The target is a STAS/SEC14 domain-containing protein from Bosea.

Target sequence: MQVVDDRAWPLVRLTVPKVIADDEADAVIAALEAVIARGSRFALIFDGPERPEASPRFDRLYREWSRRRRGDLGRLVLGAVRIERDETRRRAMLGTMLDAALAAIMPYPFKVVGSEAEAQQMAEAWLEAGP

Starting nanobody, numbered sequentially rather than by an antibody scheme: EVQLVESGGGLVQAGGSLRLSCAASGFTVSDFRMGWYRQAPGKQRVVVASIFTDGSTNYANSVKGRFTISRDNAKNTVYLQMNSLKPEDTAVYYCARLMEILGNAYRSWGQGTQVTVSS

The predicted pose of the binder on its target:
């Protein structure tokens, strides 16, 4: 399973699998940590299913990792965009303010868009505006 | 199993007060952003109040100054104190836990409790 694709650095894609088992949890966290360890600023695209079926171990490790790295994430991530292709789900997110709620807890600028093209444009804009 | 059970709804006259409770099991309320939402007939469910893990709070403009969200960590319960109620506050009220995993946000909901404010 490959979650992190950084071959187009400084554009990083996270392809979230539907299922993250207990025995996969440490490897996924290590891949996320390796991106931060590069020490340079980047933009994120989140893709994949709306709700991964993550194991209790992954849920705990991810929460602990994201809290521990919150300062680094705020410093290194220029912005992140999540692709939500289902128009009905996107409208539901707006109506329940889920996108605003998510943006409020993230340590970096965060947007939800409806297409790959929109995601690419937004990520490129962050990278061009730079530091 | 994650469960959220709302209680405390009912019929109340305009200007009155109600206190809603959200008893949580299967998780610790202080570890998550918790919120109260409401859904009026024919409308979408919208946020009313939130309490963050650090205890800070946020409110919709329509309820600011009248509603107070709080939590009791020993009872693993979140509350919504609703004062100066108006007919516009009539809705089913839902408690929610917000989670973020890998850029995905989702909420766990209770069954809801009806609040009806008569004029």
């Amino acid at each position: 399973m490959q979650v992190v694709d950084d071959r187009a650095w400084p554009l990083v894609r996270l392809t979230v699998p539907k299922v993250i088992a207990d025995d996969e949890a440490d490897a996924v966290i290590a891949a996320l940590e390796a991106v931060i360890a590069r020490g340079s600023r980047f933009a994120l695209i989140f893709d994949g299913p709306e709700r991964p079926e993550a194991s209790p171990r992954f849920d705990r490790l991810y929460r602990e990792w994201s809290r521990r790295r919150r300062g680094d994430l705020g410093r290194l991530v220029l912005g992140a965009v999540r692709i939500e292709r289902d128009e009905t789900r996107r409208r539901a997110m707006l109506g329940t303010m889920l996108d605003a709620a998510l943006a409020a807890i993230m340590p970096y600028p965060f947007k939800v868009v409806g297409s790959e093209a929109e995601a690419q444009q937004m990520a490129e804009a962050w990278l061009e505006a730079g530091p | 199993e994650v469960q959220l059970v709302e209680s405390g709804g009912g019929l109340v006259q305009a200007g009155g007060s109600l206190r809603l409770s959200c008893a949580a099991s299967g998780f610790t309320v202080s570890d998550f952003r918790m919120g109260w939402y409401r859904q009026a007939p024919g409308k979408q469910r919208v946020v009313v109040a939130s309490i963050f893990t650090d205890g800070s709070t946020n409110y919709a403009n329509s309820v600011k100054g009248r509603f107070t969200i709080s939590r009791d960590n020993a009872k693993n319960t979140v509350y919504l104190q609703m004062n100066s109620l108006k007919p516009e506050d009539t809705a089913v009220y839902y408690c929610a836990r917000l989670m973020e995993i890998l850029g995905n946000a989702y909420r766990s909901w209770g069954q809801g409790t009806q609040v009806t404010v008569s004029s």

All structures and outcomes described here are computed predictions, not laboratory measurements.

What happens when Asn104Asp places a negative charge in the binder's CDR3 loop, where Asn104 hydrogen-bonds to target Arg82? The variant is predicted to bind more weakly, so the starting design remains the reference, the best design so far. No reliable pose emerges, which leaves it unclear why an acid fares poorly beside an arginine.

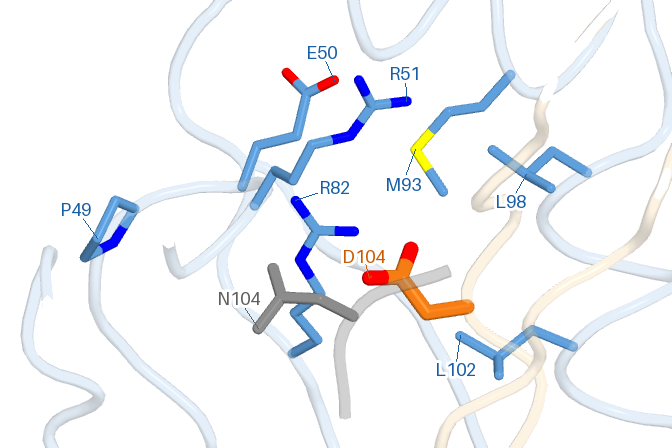
Asn104Asp overlaid on the reference pose near target Glu50, Arg51 and Arg82, with the old side chain gray, the new one orange and target residues blue. These views use one predicted model apiece and draw its polar contacts as dashes; the text goes by what most predictions agree on, which may be fewer bonds.

What does Asp31Glu do in CDR1, where Asp31 only grazes target Arg63 and Arg67? The mutation is predicted to be neutral and is not kept. Although CDR3 picks up contacts elsewhere, the longer acid finds no steady partner, suggesting a peripheral position.

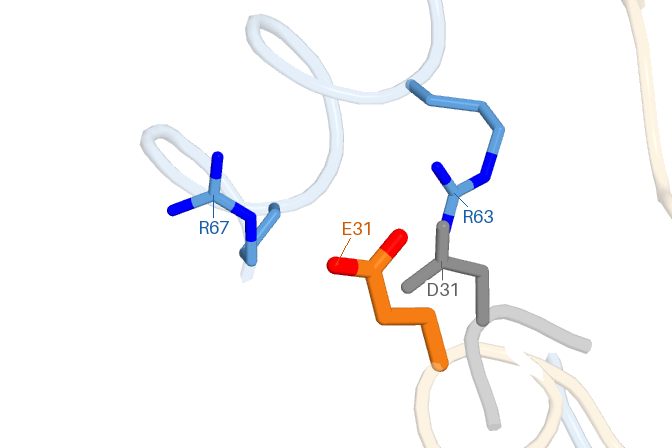
Asp31Glu beside target Arg63 and Arg67.

How do Glu100Met and Tyr106Trp fare together in CDR3? Binder Glu100 hydrogen-bonds to target Tyr62 and lies against target Leu102, Ile105 and Met106, while binder Tyr106 rests on target Arg51. The pair comes out behind in the prediction and is dropped. Its pose is uncertain, and neither mutation can be blamed individually.

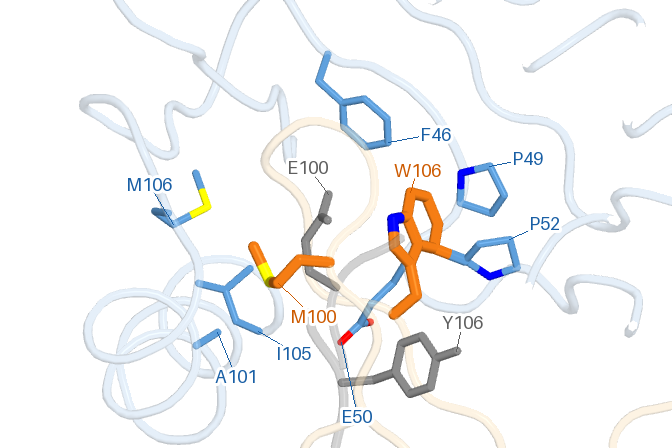
Glu100Met and Tyr106Trp with target Phe46, Glu50, Pro52, Ile105 and Met106.

What follows from Ala105Ile, which enlarges a CDR3 side chain touching target Leu98 and Leu102? The modelled interface improves, and this variant becomes the reference. The new isoleucine meets target Ile105 instead. Binder Ile101 also gains contact with target Asp59, while binder Leu98 leaves target Ala101. A larger nonpolar group probably covers this hydrophobic patch more fully.

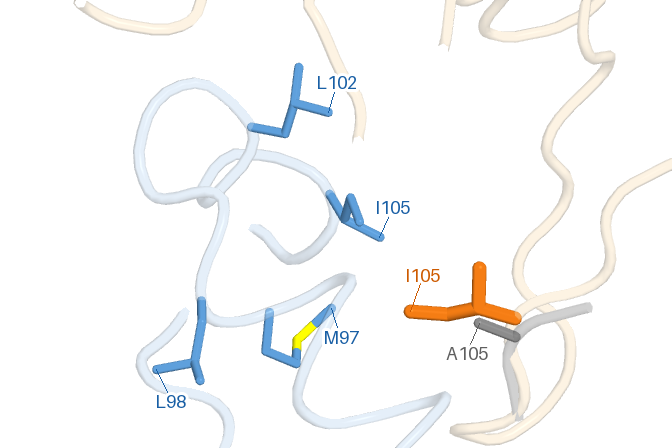
Ala105Ile among target Met97, Leu98, Leu102 and Ile105.

What is the effect of Glu100Val, at a residue that hydrogen-bonds to target Tyr62 and touches target Ile105 and Met106? The variant is predicted to bind far more weakly and is discarded. It cannot be placed with confidence. Valine is short, branched and unable to form a side-chain hydrogen bond, so both the reach and the polarity of glutamate may matter.

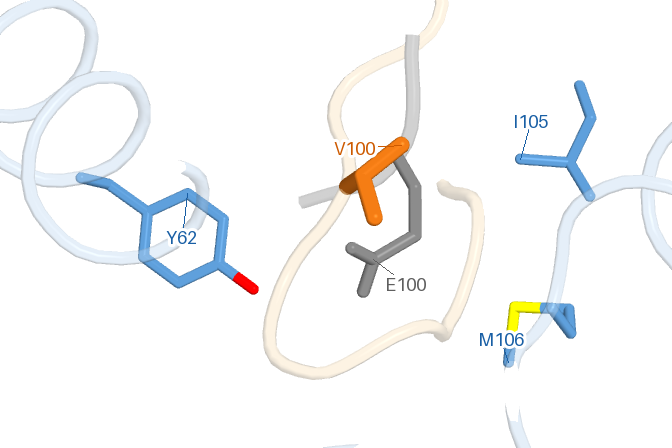
Glu100Val facing target Tyr62, Ile105 and Met106.

How does the design respond when Tyr106Phe removes a hydroxyl? In the reference, the tyrosine lies against target Glu50 and Arg51 and hydrogen-bonds to the latter's backbone. The mutation is predicted to be deleterious, so tyrosine stays. In a shifted pose, phenylalanine contacts target Glu50 and Pro52, and binder Phe32 moves from target Arg63 to Asp59. The polar link to target Arg51 may help position the loop.

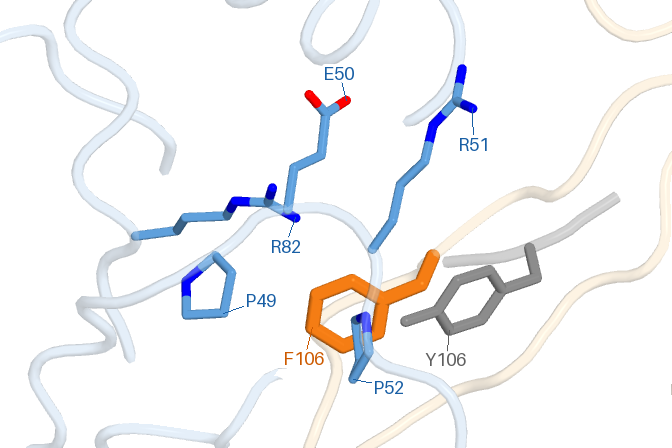
Tyr106Phe near target Glu50, Arg51 and Pro52.

What if Ile105Arg puts a charge where the binder's isoleucine meets target Ile105? This variant comes out far behind in the prediction and is set aside. There is no dependable pose to inspect, but burying a charge against nonpolar side chains would plausibly be costly.

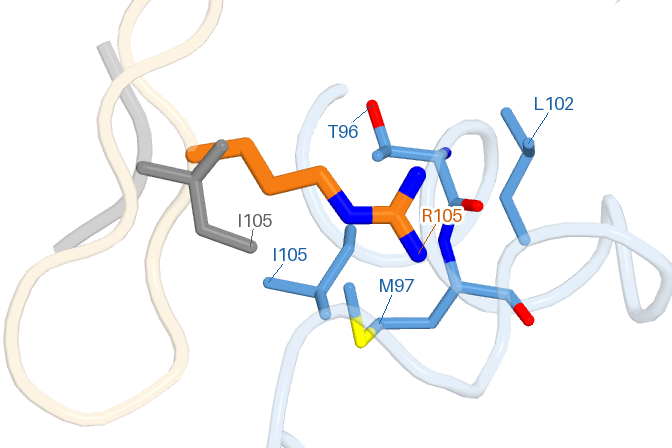
Ile105Arg overlaid on the reference pose, with target Thr96, Met97, Leu102 and Ile105.

What does Arg33Trp change in CDR1, where the arginine now leans on target Ile105? The variant is predicted to bind more tightly and becomes the reference, carrying Ala105Ile with it. Tryptophan touches the same target residue, so no new partner explains the gain. Its broad, uncharged ring may simply suit that hydrophobic surface better.

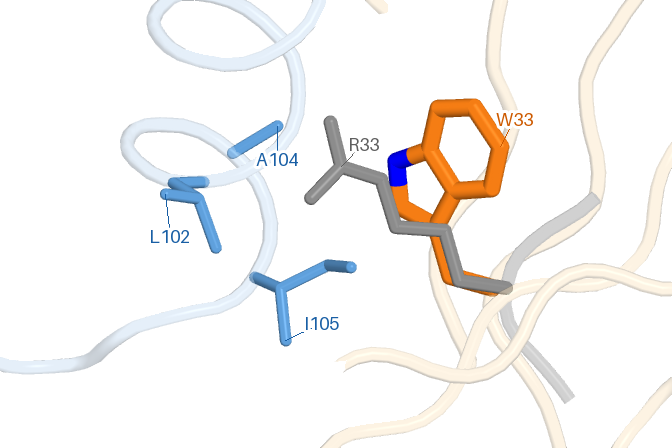
Arg33Trp beside target Leu102, Ala104 and Ile105.

With Trp33 in the binder, what comes of Ile105Ala, which trims a side chain now touching target Leu102? The modelled interface deteriorates, and the reference keeps isoleucine. Alanine still reaches target Leu98 and Leu102, but contacts change along CDR3, and binder Tyr106 loses its hydrogen bond to target Arg51. The extra bulk seems to help seat this version of the loop.

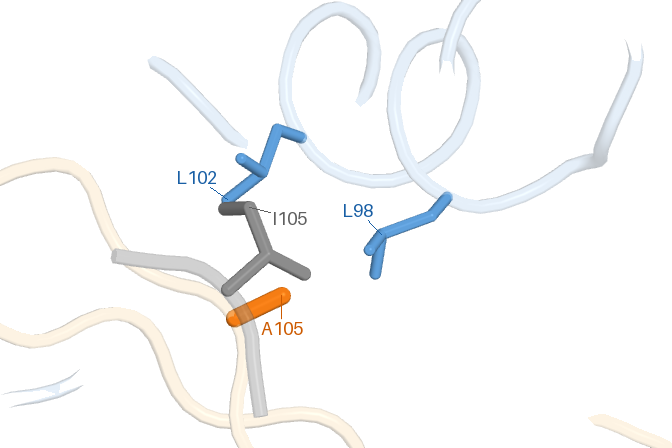
Ile105Ala next to target Leu98 and Leu102.

How does Asp31Glu behave in this reference, where the aspartate brushes target Arg63 and Arg67? It comes out about level in the prediction and is not adopted. Glutamate only skims target Arg63, apparently too lightly to matter.

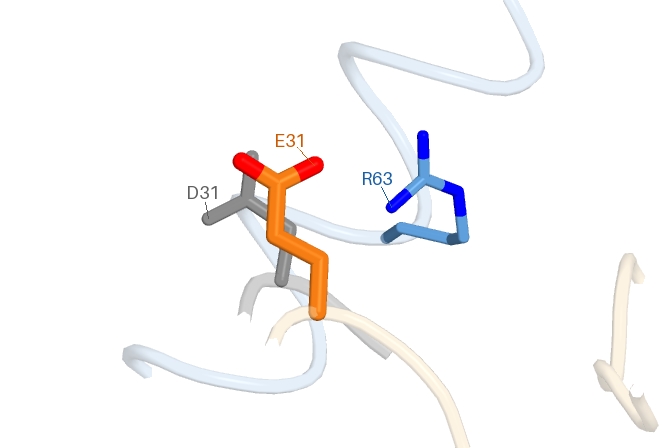
Asp31Glu with target Arg63.

What about Ile101Met, at a CDR3 residue nestled against target Phe58, Asp59 and Tyr62? The variant is predicted to bind more weakly, leaving the reference unchanged. Methionine keeps the aromatic partners but loses target Asp59, and binder Leu102 parts from target Leu32. A flexible chain may brace the loop less well than branched isoleucine.

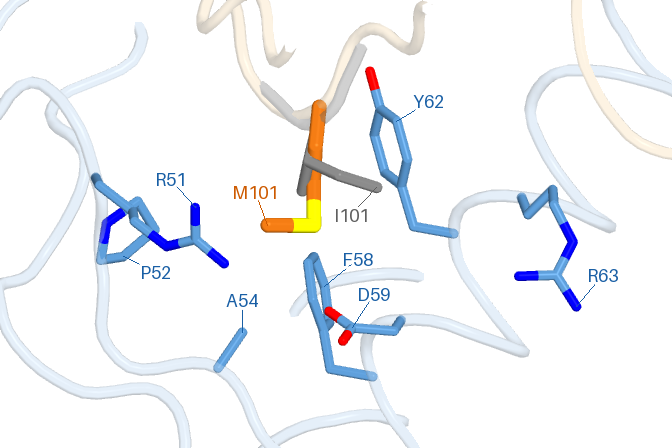
Ile101Met among target Phe58, Asp59, Tyr62 and Arg63.

What happens when Asn104Ser shortens the side chain that hydrogen-bonds to target Arg82? The mutation is predicted to be deleterious and is not retained. Serine hardly reaches the arginine, the pose moves, and binder Met99 loses target Arg63. Since aspartate also fell behind, the position appears to prefer both the length and the neutral amide of asparagine.

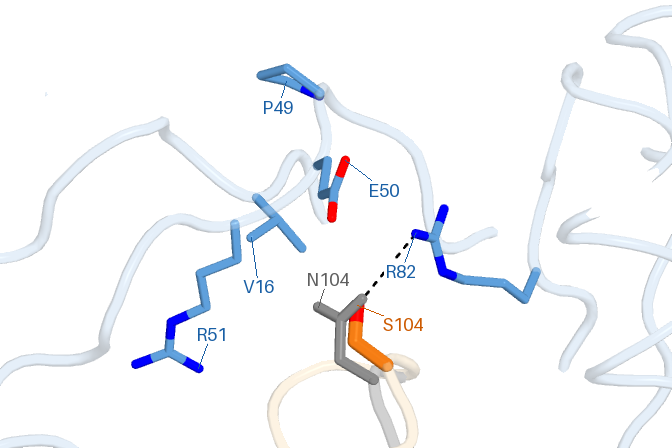
Asn104Ser near target Glu50, Arg51 and Arg82.

What does Ile101Leu do by moving a branch point in the side chain that contacts target Phe58, Asp59 and Tyr62? It comes out behind in the prediction, so isoleucine stays. Leucine keeps both rings and adds target Val16 and Phe46, but gives up target Asp59. The binder shifts, and its Glu100 loses target Met106. As with methionine, shape seems to count for more than hydrophobicity alone.

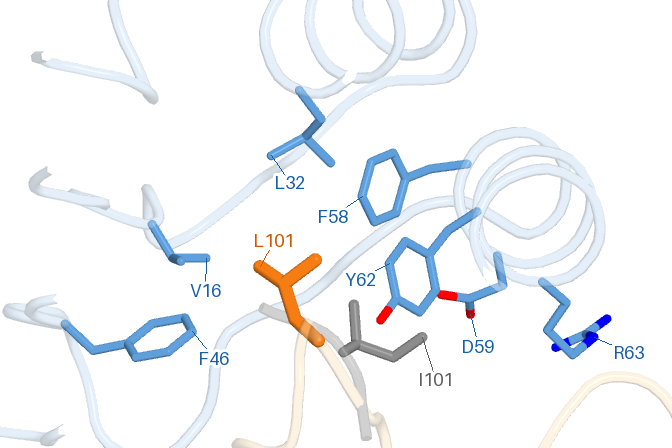
Ile101Leu with target Val16, Phe46, Phe58, Asp59 and Tyr62.

How does Leu98Asn fare near the base of CDR3, where the binder's leucine touches target Ile105? The modelled interface deteriorates, and the mutation is dropped. Asparagine makes no lasting contact, and the binder settles differently, with its Val47 on target Asp99 and its Phe52 on target Ala101. A polar amide is probably a poor substitute beside this nonpolar patch.

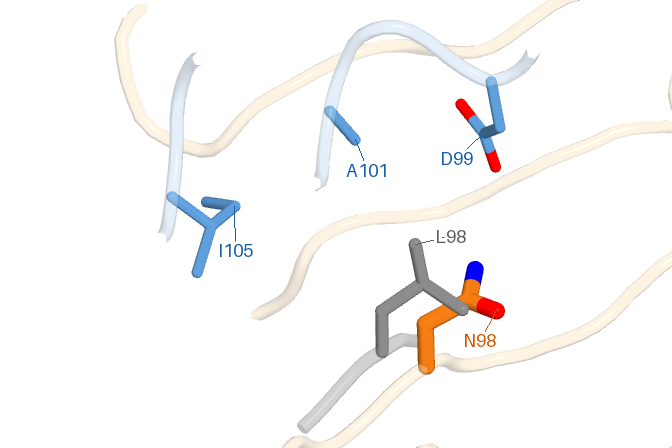
Leu98Asn near target Asp99, Ala101 and Ile105.

What if Gly103Leu adds a side chain in CDR3, where the glycine's backbone hydrogen-bonds to target Arg82? The variant is predicted to bind far more weakly and is rejected. No trustworthy pose is available. The loop may need a backbone shape that favors glycine, or there may be no room for leucine.

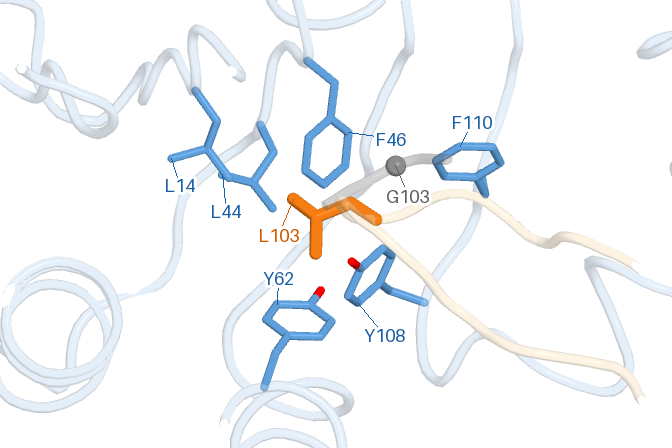
Gly103Leu overlaid on the reference pose, among target Leu14, Leu44, Phe46, Tyr62 and Phe110.

What results from Phe32Gln in CDR1, where the ring lies against target Arg63? The mutation is predicted to be deleterious, and phenylalanine remains. Glutamine makes only glancing contact with that arginine, and binder Tyr106 loses its hydrogen bond to target Arg51. A flat ring likely offers the long arginine side chain a better resting surface.

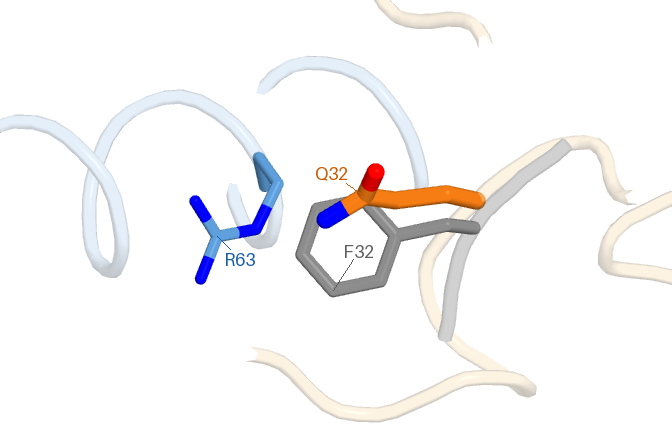
Phe32Gln beside target Arg63.

What do Ile105Ala and Tyr106Glu do together? Binder Ile105 touches target Leu102, while binder Tyr106 rests on target Arg51 and hydrogen-bonds to its backbone. The pair comes out ahead in the prediction and becomes the reference. Alanine still touches target Leu102, and glutamate forms a salt bridge with target Arg51. The pose shifts, bringing binder Trp33 onto target Arg70 and the binder's framework Tyr37 into a hydrogen bond with target Asp99, while binder Asn104 loses its bond to target Arg82. Ile105Ala alone fell behind the same reference in an earlier round, so the gain probably comes from Tyr106Glu, at least when alanine is its neighbor.

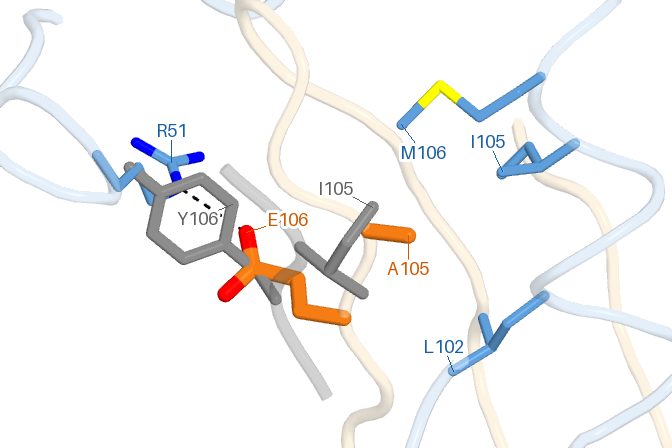
Ile105Ala and Tyr106Glu with target Arg51, Leu102, Ile105 and Met106.

In this shifted pose, what is the effect of Asp31Glu, at a residue in faint contact with target Arg63? It is predicted to be neutral, and the reference stands. Glutamate does form a salt bridge with the arginine, but an ion pair at the rim may gain little over contact with water.

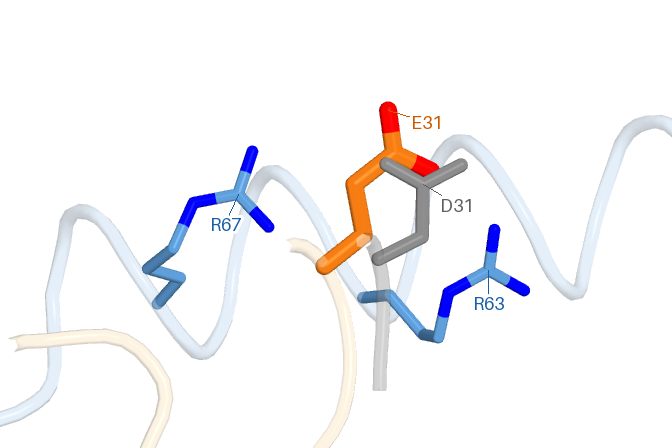
Asp31Glu alongside target Arg63 and Arg67.

The best design overall carries Arg33Trp and Tyr106Glu: EVQLVESGGGLVQAGGSLRLSCAASGFTVSDFWMGWYRQAPGKQRVVVASIFTDGSTNYANSVKGRFTISRDNAKNTVYLQMNSLKPEDTAVYYCARLMEILGNAERSWGQGTQVTVSS

It comes out far ahead of the starting design in the prediction, and its interface is modelled with moderate confidence.

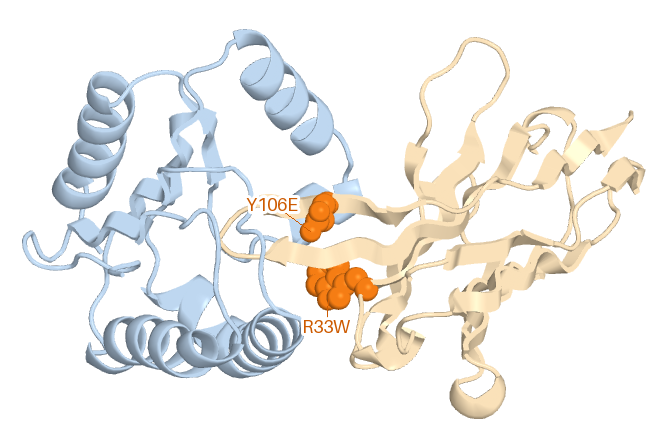
The whole final complex, with the target pale blue, the binder pale orange and side chains that differ from the start as orange spheres.

The predictions favor a binder whose CDR3 fits closely around target Tyr62. Binder Glu100 supplies a hydrogen bond, Ile101 a particular branched shape and Gly103 a backbone free of bulk. Binder Leu102, which was never varied, sits among target Val16, Leu32 and Phe58. Around this core, they favor aromatic rings at binder positions 32 and 33, leucine at 98, asparagine at 104 and glutamate at 106 to pair with target Arg51. Binder position 105 does best with a nonpolar residue: isoleucine leads when tyrosine follows it, and only alanine was tried beside glutamate.

The predictions disfavor arginine at binder position 105 or asparagine at 98, both near the target's hydrophobic Leu102 and Ile105. In the binder they also disfavor valine at 100, leucine or methionine at 101, bulk at 103 and a ring without a polar group at 106. Lengthening the acid at binder position 31 makes no clear predicted difference, even when it adds a salt bridge.